Biochemist: What are the two sequences?

Structural biologist: The target is a DUF4286 family protein from a Bacteroidota bacterium: MRIYAVRVELEAEIAEAWQRWMVHTHIPEVLQTGYFRGHRFGEVVEPPPPAGYRTFLVLYEAASAESLQAYLEKEAPRLRAAYPPEFQGRFRAERWVWEMR

The starting antibody Fv is: VH: EVQLVESGGGLVQPGGSLRLSCAASGFTFSSSVLTWVRQAPGKGLEWIGYIYGDDGIAYYASWAKSRSTISRDTSKNTVYLQMGSLRAEDMAVYYCARLNPNRRFTMDAWGQGTTVTVSS VL: AIRMTQSPSSFSASTGDRVTITCQASESIKKGLSWYQQKPGKAPKLLIYYADDLQSGVPSRFSGSGSGTDFTLTISSLQPEDFATYYCAQFTVRPRPNYVFGGGTKVEIK

The predicted pose of the binder on its target:
Amino acid sequence: MRIYAVRVELEAEIAEAWQRWMVHTHIPEVLQTGYFRGHRFGEVVEPPPPAGYRTFLVLYEAASAESLQAYLEKEAPRLRAAYPPEFQGRFRAERWVWEMR
Amino acid sequence: EVQLVESGGGLVQPGGSLRLSCAASGFTFSSSVLTWVRQAPGKGLEWIGYIYGDDGIAYYASWAKSRSTISRDTSKNTVYLQMGSLRAEDMAVYYCARLNPNRRFTMDAWGQGTTVTVSS
Amino acid sequence: AIRMTQSPSSFSASTGDRVTITCQASESIKKGLSWYQQKPGKAPKLLIYYADDLQSGVPSRFSGSGSGTDFTLTISSLQPEDFATYYCAQFTVRPRPNYVFGGGTKVEIK
Repeated sequence: MRIYAVRVELEAEIAEAWQRWMVHTHIPEVLQTGYFRGHRFGEVVEPPPPAGYRTFLVLYEAASAESLQAYLEKEAPRLRAAYPPEFQGRFRAERWVWEMR
Repeated sequence: EVQLVESGGGLVQPGGSLRLSCAASGFTFSSSVLTWVRQAPGKGLEWIGYIYGDDGIAYYASWAKSRSTISRDTSKNTVYLQMGSLRAEDMAVYYCARLNPNRRFTMDAWGQGTTVTVSS
Repeated sequence: AIRMTQSPSSFSASTGDRVTITCQASESIKKGLSWYQQKPGKAPKLLIYYADDLQSGVPSRFSGSGSGTDFTLTISSLQPEDFATYYCAQFTVRPRPNYVFGGGTKVEIK
């Protein structure tokens, strides 16, 4: 099983609005593409974020390597481009793909 | 143990209204998503709407939107359904269920239901 | 809005039978299908999500398959407790959140 992990470091001032958008809109839209069987979402407690920031991690459970590749090619650009303007320039995202052993 | 207990069912007249409650326990209410589903006698399941426990924002089936309100009271871990302009077709068992966001918003816990009877 | 069509609407079967229930979506939902079981007088119970992933505590005789528009729930060897009505369901978030159940398939004892 492939895990698509996204770590997001945000300015603290936008973190509550961003979490609401993630839970109500973005995560459901990512799942709606049909490429993932589920997800986990949480705030990173350790290590602590830099002062003035909050850090979150979302893990998407892809059914197969092929499913994840199709998502990254066909849907991810559109979903990244759909980020609300009020968050633009106020966060950093890092992404990993790992293989469950 | 996750529990959802519906109440407030009973006999109502056509044109009347209902107010149902769903008391939740065994999970963190403020981070949960709760939904109402109904089932008319001998019929299938019909989704009404769901509500986020954290901020109380609700979403509704198109047929239900004009005459339904879903709300919550975080101090009581309770979700409510109010529905007006009742008709015979609204006679049903009304269920409360928890949506699990981690499993694609599937309904992984259900209450026992409360029965609403509509008669003249 | 996506419509879900189940077939058959009902049928009779014997303990030990292999049972197959189908669900068809009006447009592709990929693997975004779930299955629920409802026994008479009881609330529904989640069996399967993501077309073929068993919910915790569900017996391995239940299995799901399919992708796109056509989906199947299979019970490999029907048990007395499996006489129930089965519903498929799907969830969409755009343009608005919408949850749609199929019409149900009632499995009756022969």

Each chain is numbered sequentially. All structures and binding outcomes here are computed, not measured.

Biochemist: Where does the antibody sit?

Structural biologist: Across a target helix carrying His24, Pro28 and Leu31, the loop around Gly34, and the strand from Arg37 to Arg40. CDR-H2 meets His24, CDR-H3 runs along the strand, and VL covers the end of the helix and the loop.

Biochemist: Does VH Asn102→Leu, in CDR-H3, help or hurt?

Structural biologist: It is predicted to hurt. Asn102 makes a backbone-to-backbone hydrogen bond with target His39. The leucine variant has no reliable pose, so its contacts cannot explain the loss.

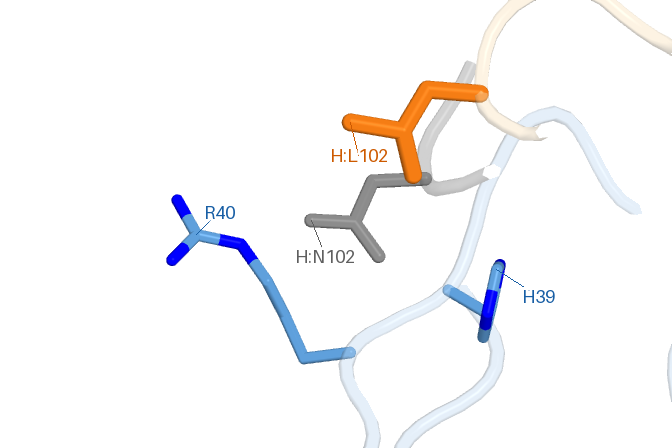
VH Asn102→Leu by target His39 and Arg40, with the old side chain gray, the new one orange and target residues blue. Throughout, dashed lines are the polar contacts of just the one model drawn; the discussion ignores those that don't recur across predictions.

Biochemist: What is expected of VL Asp53→His, in CDR-L2?

Structural biologist: Binding is likely comparable to the start. Asp53 forms a salt bridge with target Arg37, while histidine holds no lasting contact. New VH contacts with target Arg20, Gly38 and His39 may compensate.

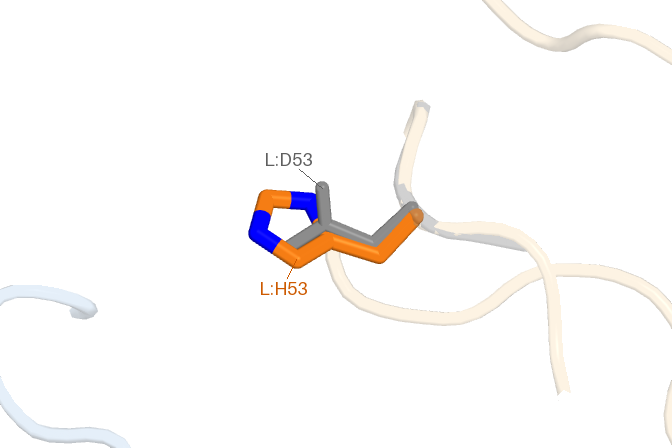
VL Asp53→His, with the old binder laid onto the new pose and no target residue near enough to draw.

Biochemist: With VL Asp53→Gln instead, is binding predicted to drop?

Structural biologist: No, it is predicted to stay level. Glutamine replaces the salt bridge with a hydrogen bond and packing against target Arg37, and VH Asp55 gains a salt bridge with target Arg20. The charge at VL 53 appears dispensable, and the start remains the running best.

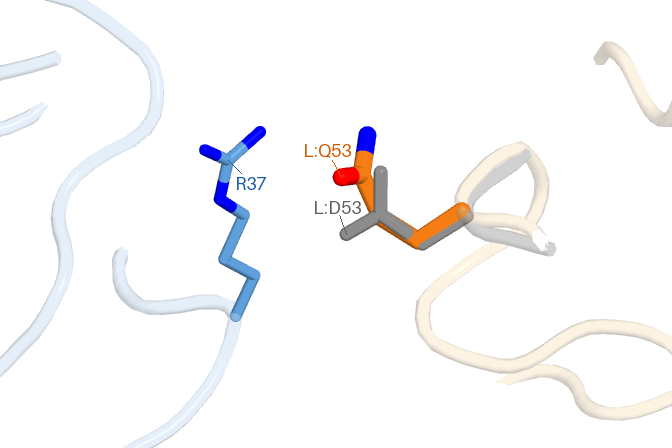
VL Asp53→Gln by target Arg37.

Biochemist: Is VH Asn102→Tyr harmful or helpful?

Structural biologist: Helpful, by prediction, and it becomes the running best. Tyrosine keeps the backbone bond to target His39 and adds packing against His39 and Arg40. A flat aromatic ring probably suits these neighbors, since it can lie against both an imidazole and an arginine side chain.

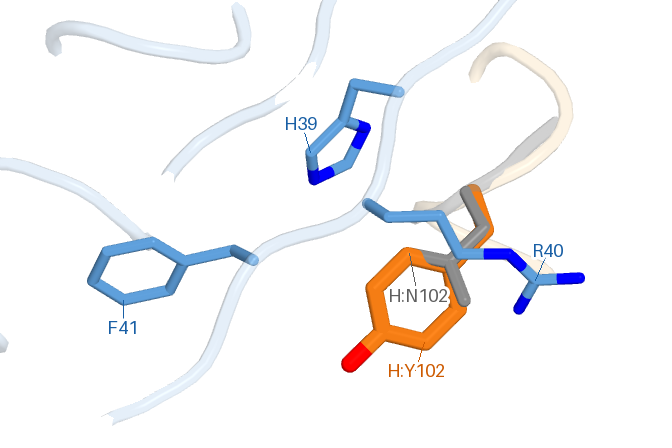
VH Asn102→Tyr by target His39, Arg40 and Phe41.

Biochemist: Does VH Arg103→Asn, next door, strengthen or weaken binding?

Structural biologist: It is predicted to strengthen it, and we carry it forward. Arg103 forms a salt bridge with target Glu61 but lies near the like charge of target Arg40. Asparagine only grazes target Leu31, Arg37 and Gly38. VH Pro101 and Arg104 lose hydrogen bonds, while VH Tyr102 gains packing on target Arg37 and Gly38 and another bond to His39. The smaller, neutral residue may let the loop settle along the strand.

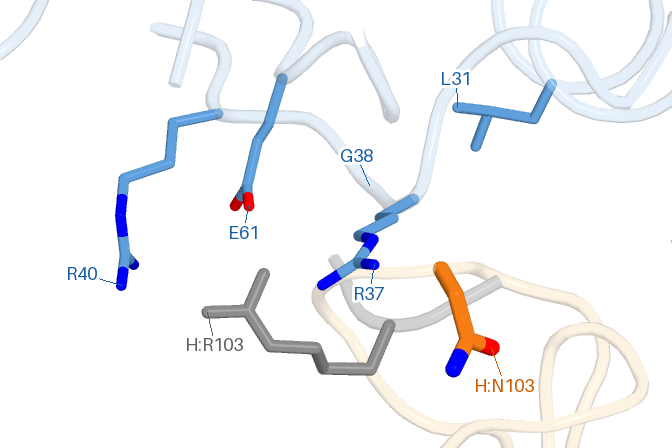
VH Arg103→Asn among target Leu31, Arg37, Gly38, Arg40 and Glu61.

Biochemist: Is VH Tyr102→Leu bad news?

Structural biologist: Yes, predicted binding suffers. Tyrosine now packs along target Arg37 through Arg40 and hydrogen-bonds to Glu61. Leucine keeps the backbone bonds to His39 but packs only against Arg40, and VH Arg104 loses a bond to target Val23. Hydrophobicity alone seems a poor substitute for the ring and hydroxyl.

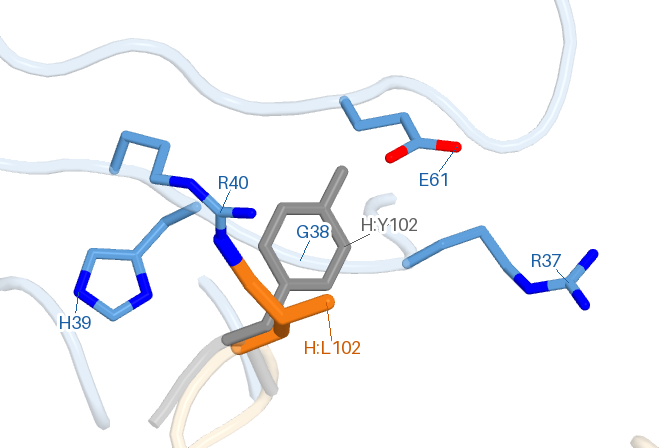
VH Tyr102→Leu by target Arg37 through Arg40 and Glu61.

Biochemist: Over in CDR-H2, does VH Asp55→Glu help or hurt?

Structural biologist: It hurts in the prediction. Aspartate hydrogen-bonds to target His24. The longer glutamate gives that up, packs and forms a salt bridge with target Arg20, and approaches the negative charge of target Glu16. The shorter reach seems to fit better.

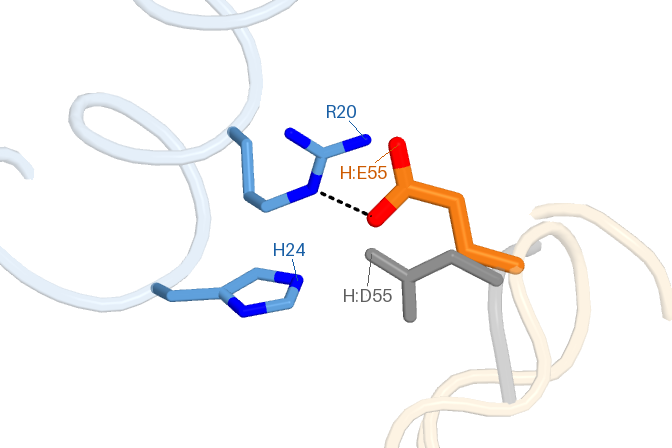
VH Asp55→Glu by target Arg20 and His24.

Biochemist: How does VH Asp55→Leu compare with the running best?

Structural biologist: Binding is likely much impaired. Leucine cannot make the hydrogen bond to target His24, which may matter, but the modelled pose is too uncertain to say more. Asp55 stays.

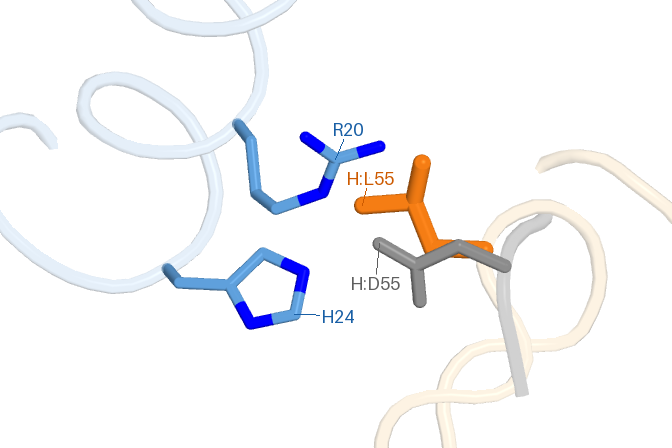
VH Asp55→Leu by target Arg20 and His24, with the variant laid onto the earlier design's pose.

Biochemist: Suppose we introduce VL Tyr50→Ile, in CDR-L2. Does binding drop?

Structural biologist: No, it is predicted to rise a great deal, giving a new running best. Tyrosine hydrogen-bonds to the backbone of target Gly34 and packs against Gly34, Phe36 and Arg37. Isoleucine keeps only the Gly34 and Arg37 packing, and two VH contacts also go. However, VL Lys31 gains a backbone-to-backbone bond with target Thr33 and packs against Gly34 and Tyr35. I infer that removing the bulky ring lets CDR-L1 close onto the target loop.

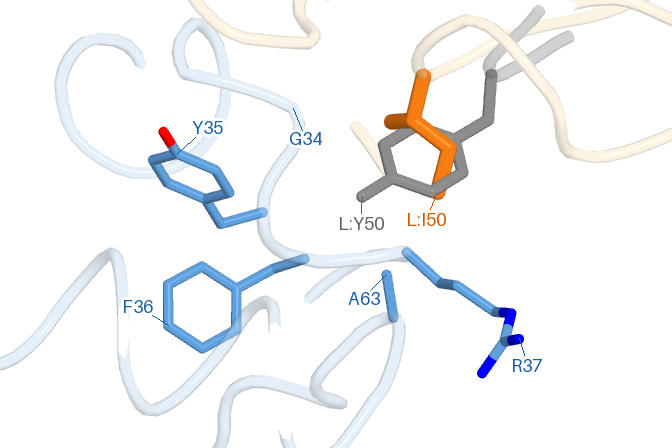
VL Tyr50→Ile by target Gly34, Tyr35, Phe36, Arg37 and Ala63.

Biochemist: Is VL Lys30→Gly, in CDR-L1, harmful or helpful?

Structural biologist: Neither; it is predicted to be roughly neutral. Lysine packs against target Thr33, Tyr35 and Glu75 and forms a salt bridge with Glu75, but also sits near positive Arg78. Glycine just brushes Thr33 and Tyr35. Attraction and repulsion may have been cancelling out. Lys30 stays.

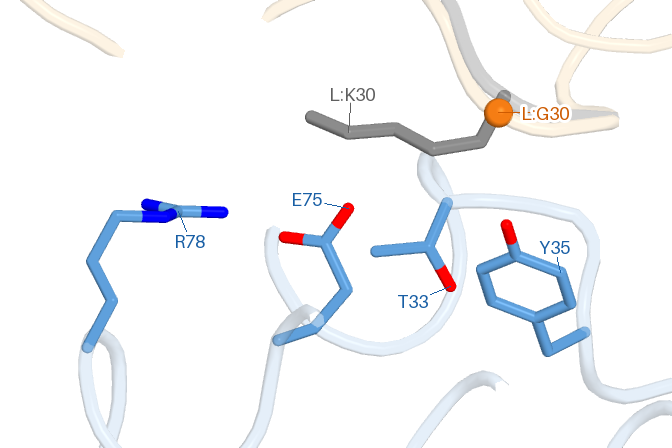
VL Lys30→Gly by target Thr33, Tyr35, Glu75 and Arg78.

Biochemist: Would VH Tyr102→Val strengthen or weaken binding?

Structural biologist: It is predicted to weaken it greatly. The backbone bonds to target His39 survive, but packing shrinks to Gly38 and the Glu61 bond disappears. VH Phe105 also comes off target Leu31. As with leucine, backbone pairing seems unable to make up for the lost side-chain coverage.

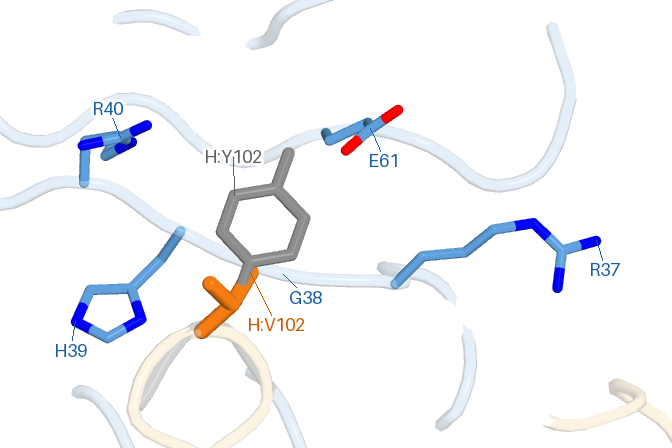
VH Tyr102→Val by target Arg37 through Arg40 and Glu61.

Biochemist: Is going back with VH Asn103→Arg bad news?

Structural biologist: Yes, predicted binding suffers badly. Both residues merely skim target Leu31, Arg37 and Gly38, and arginine does not recover its Glu61 salt bridge. The losses appear in VL: Lys30 and Lys31 leave target Tyr35, and Gly32 loses its backbone bond to target Thr33. A long, positive residue here may disturb how the whole Fv sits.

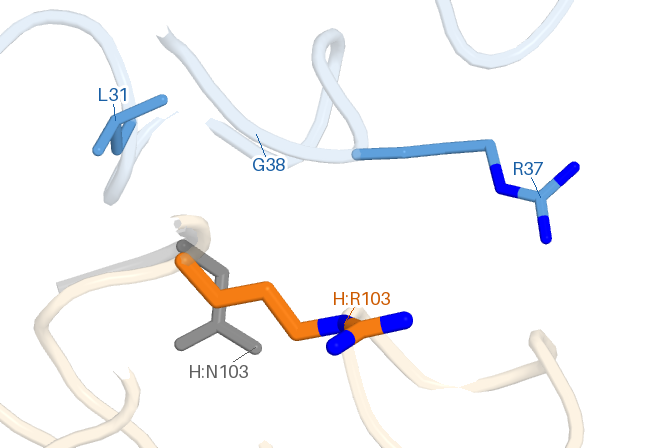
VH Asn103→Arg by target Leu31, Arg37 and Gly38.

Biochemist: Does VL Thr92→Asn, in CDR-L3, help or hurt?

Structural biologist: Neither, in the prediction. Threonine hardly contacts target Gln32, whereas asparagine hydrogen-bonds to it. Such a bond may only replace one to water, and we keep threonine.

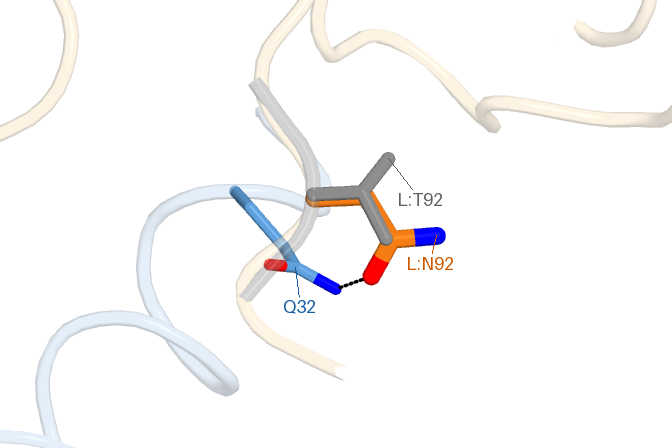
VL Thr92→Asn by target Gln32.

Biochemist: What is expected of the framework change VL Tyr49→Phe?

Structural biologist: Likely comparable binding, so it is not adopted. Both rings pack against target Arg37, suggesting the hydroxyl adds little. VH Asp55 loses its salt bridge with target Arg20 without evident cost.

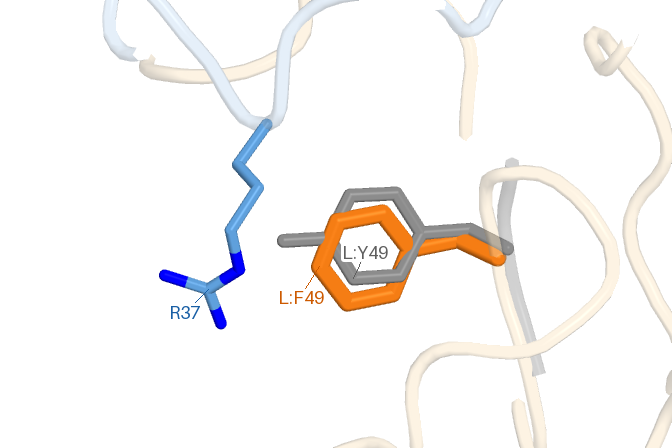
VL Tyr49→Phe by target Arg37.

Biochemist: With VH Tyr52→Asp, in CDR-H2, is binding predicted to drop?

Structural biologist: Yes, it is. Tyrosine packs against target Val23 and His24 and hydrogen-bonds to the Val23 backbone. Aspartate packs against and bonds to His24 alone. VH Tyr50 gains contact with His24 and VH Ile57 with Arg20, but VH Asp55, Ile57 and Tyr59 lose their His24 contacts. The ring probably helps organize this cluster.

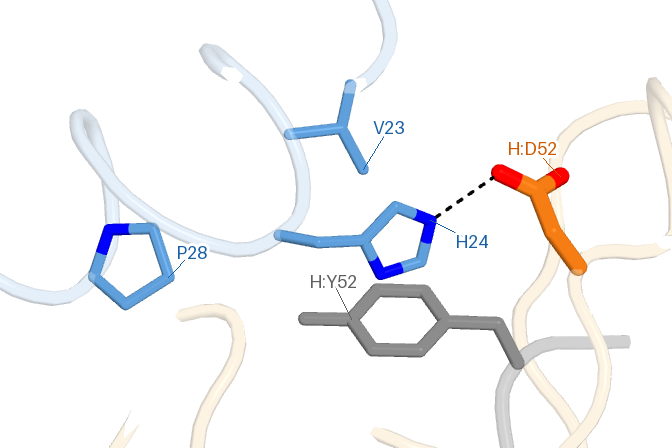
VH Tyr52→Asp by target Val23, His24 and Pro28.

Biochemist: Is VH Phe105→Lys, in CDR-H3, harmful or helpful?

Structural biologist: Harmful, as modelled. Phenylalanine packs against target Leu31, while lysine makes only glancing contact with Leu31 and Gln32. A charged, flexible chain is presumably a poor partner for that nonpolar patch.

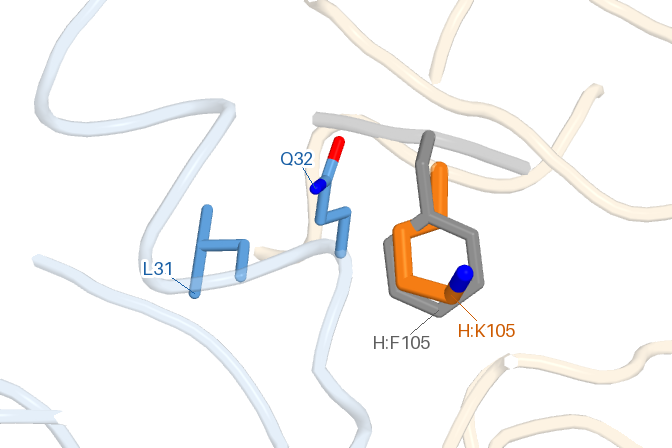
VH Phe105→Lys by target Leu31 and Gln32.

Biochemist: Does VL Thr92→His strengthen or weaken binding?

Structural biologist: Neither; predicted binding stays about the same, and the running best is unchanged. Histidine, like threonine, scarcely reaches target Gln32, though VH Ile57 gains packing on target Arg20. This position seems tolerant of polar residues.

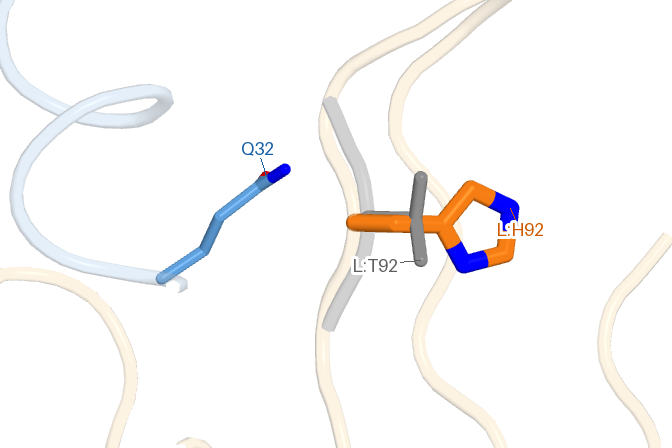
VL Thr92→His by target Gln32.

Biochemist: Which design is best overall?

Structural biologist: The one with VH Asn102→Tyr/Arg103→Asn and VL Tyr50→Ile. It is predicted to bind far better than the start, and its interface is modelled with confidence: VH: EVQLVESGGGLVQPGGSLRLSCAASGFTFSSSVLTWVRQAPGKGLEWIGYIYGDDGIAYYASWAKSRSTISRDTSKNTVYLQMGSLRAEDMAVYYCARLNPYNRFTMDAWGQGTTVTVSS VL: AIRMTQSPSSFSASTGDRVTITCQASESIKKGLSWYQQKPGKAPKLLIYIADDLQSGVPSRFSGSGSGTDFTLTISSLQPEDFATYYCAQFTVRPRPNYVFGGGTKVEIK

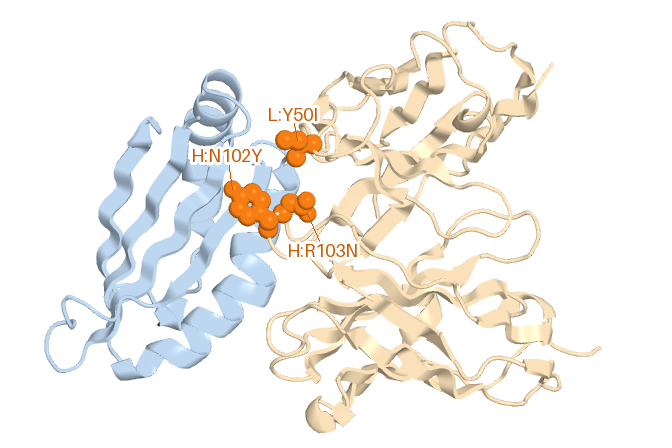
The whole final complex, with the target pale blue, the binder pale orange and the side chains that differ from the start as orange spheres.

Biochemist: So what does this target want from a binder?

Structural biologist: Along the target's Arg37–Arg40 strand, the predictions favor tyrosine at VH 102, pairing its backbone with His39, covering the strand and reaching Glu61. Beside it, they prefer small, neutral asparagine at VH 103. At the target's Thr33–Tyr35 loop, they favor isoleucine over tyrosine at VL 50, apparently making room for CDR-L1 backbone bonds. On the helix, they favor aromatic VH Tyr52 and short, acidic VH Asp55 around target His24, with nonpolar VH Phe105 against target Leu31.

They disfavor leucine or valine at VH 102, positive charge at VH 103 or 105, aspartate at VH 52, and glutamate or leucine at VH 55. VL 30, 49, 53 and 92 tolerate the changes tried. Here, close packing and backbone pairing seem to do more for predicted binding than an extra salt bridge.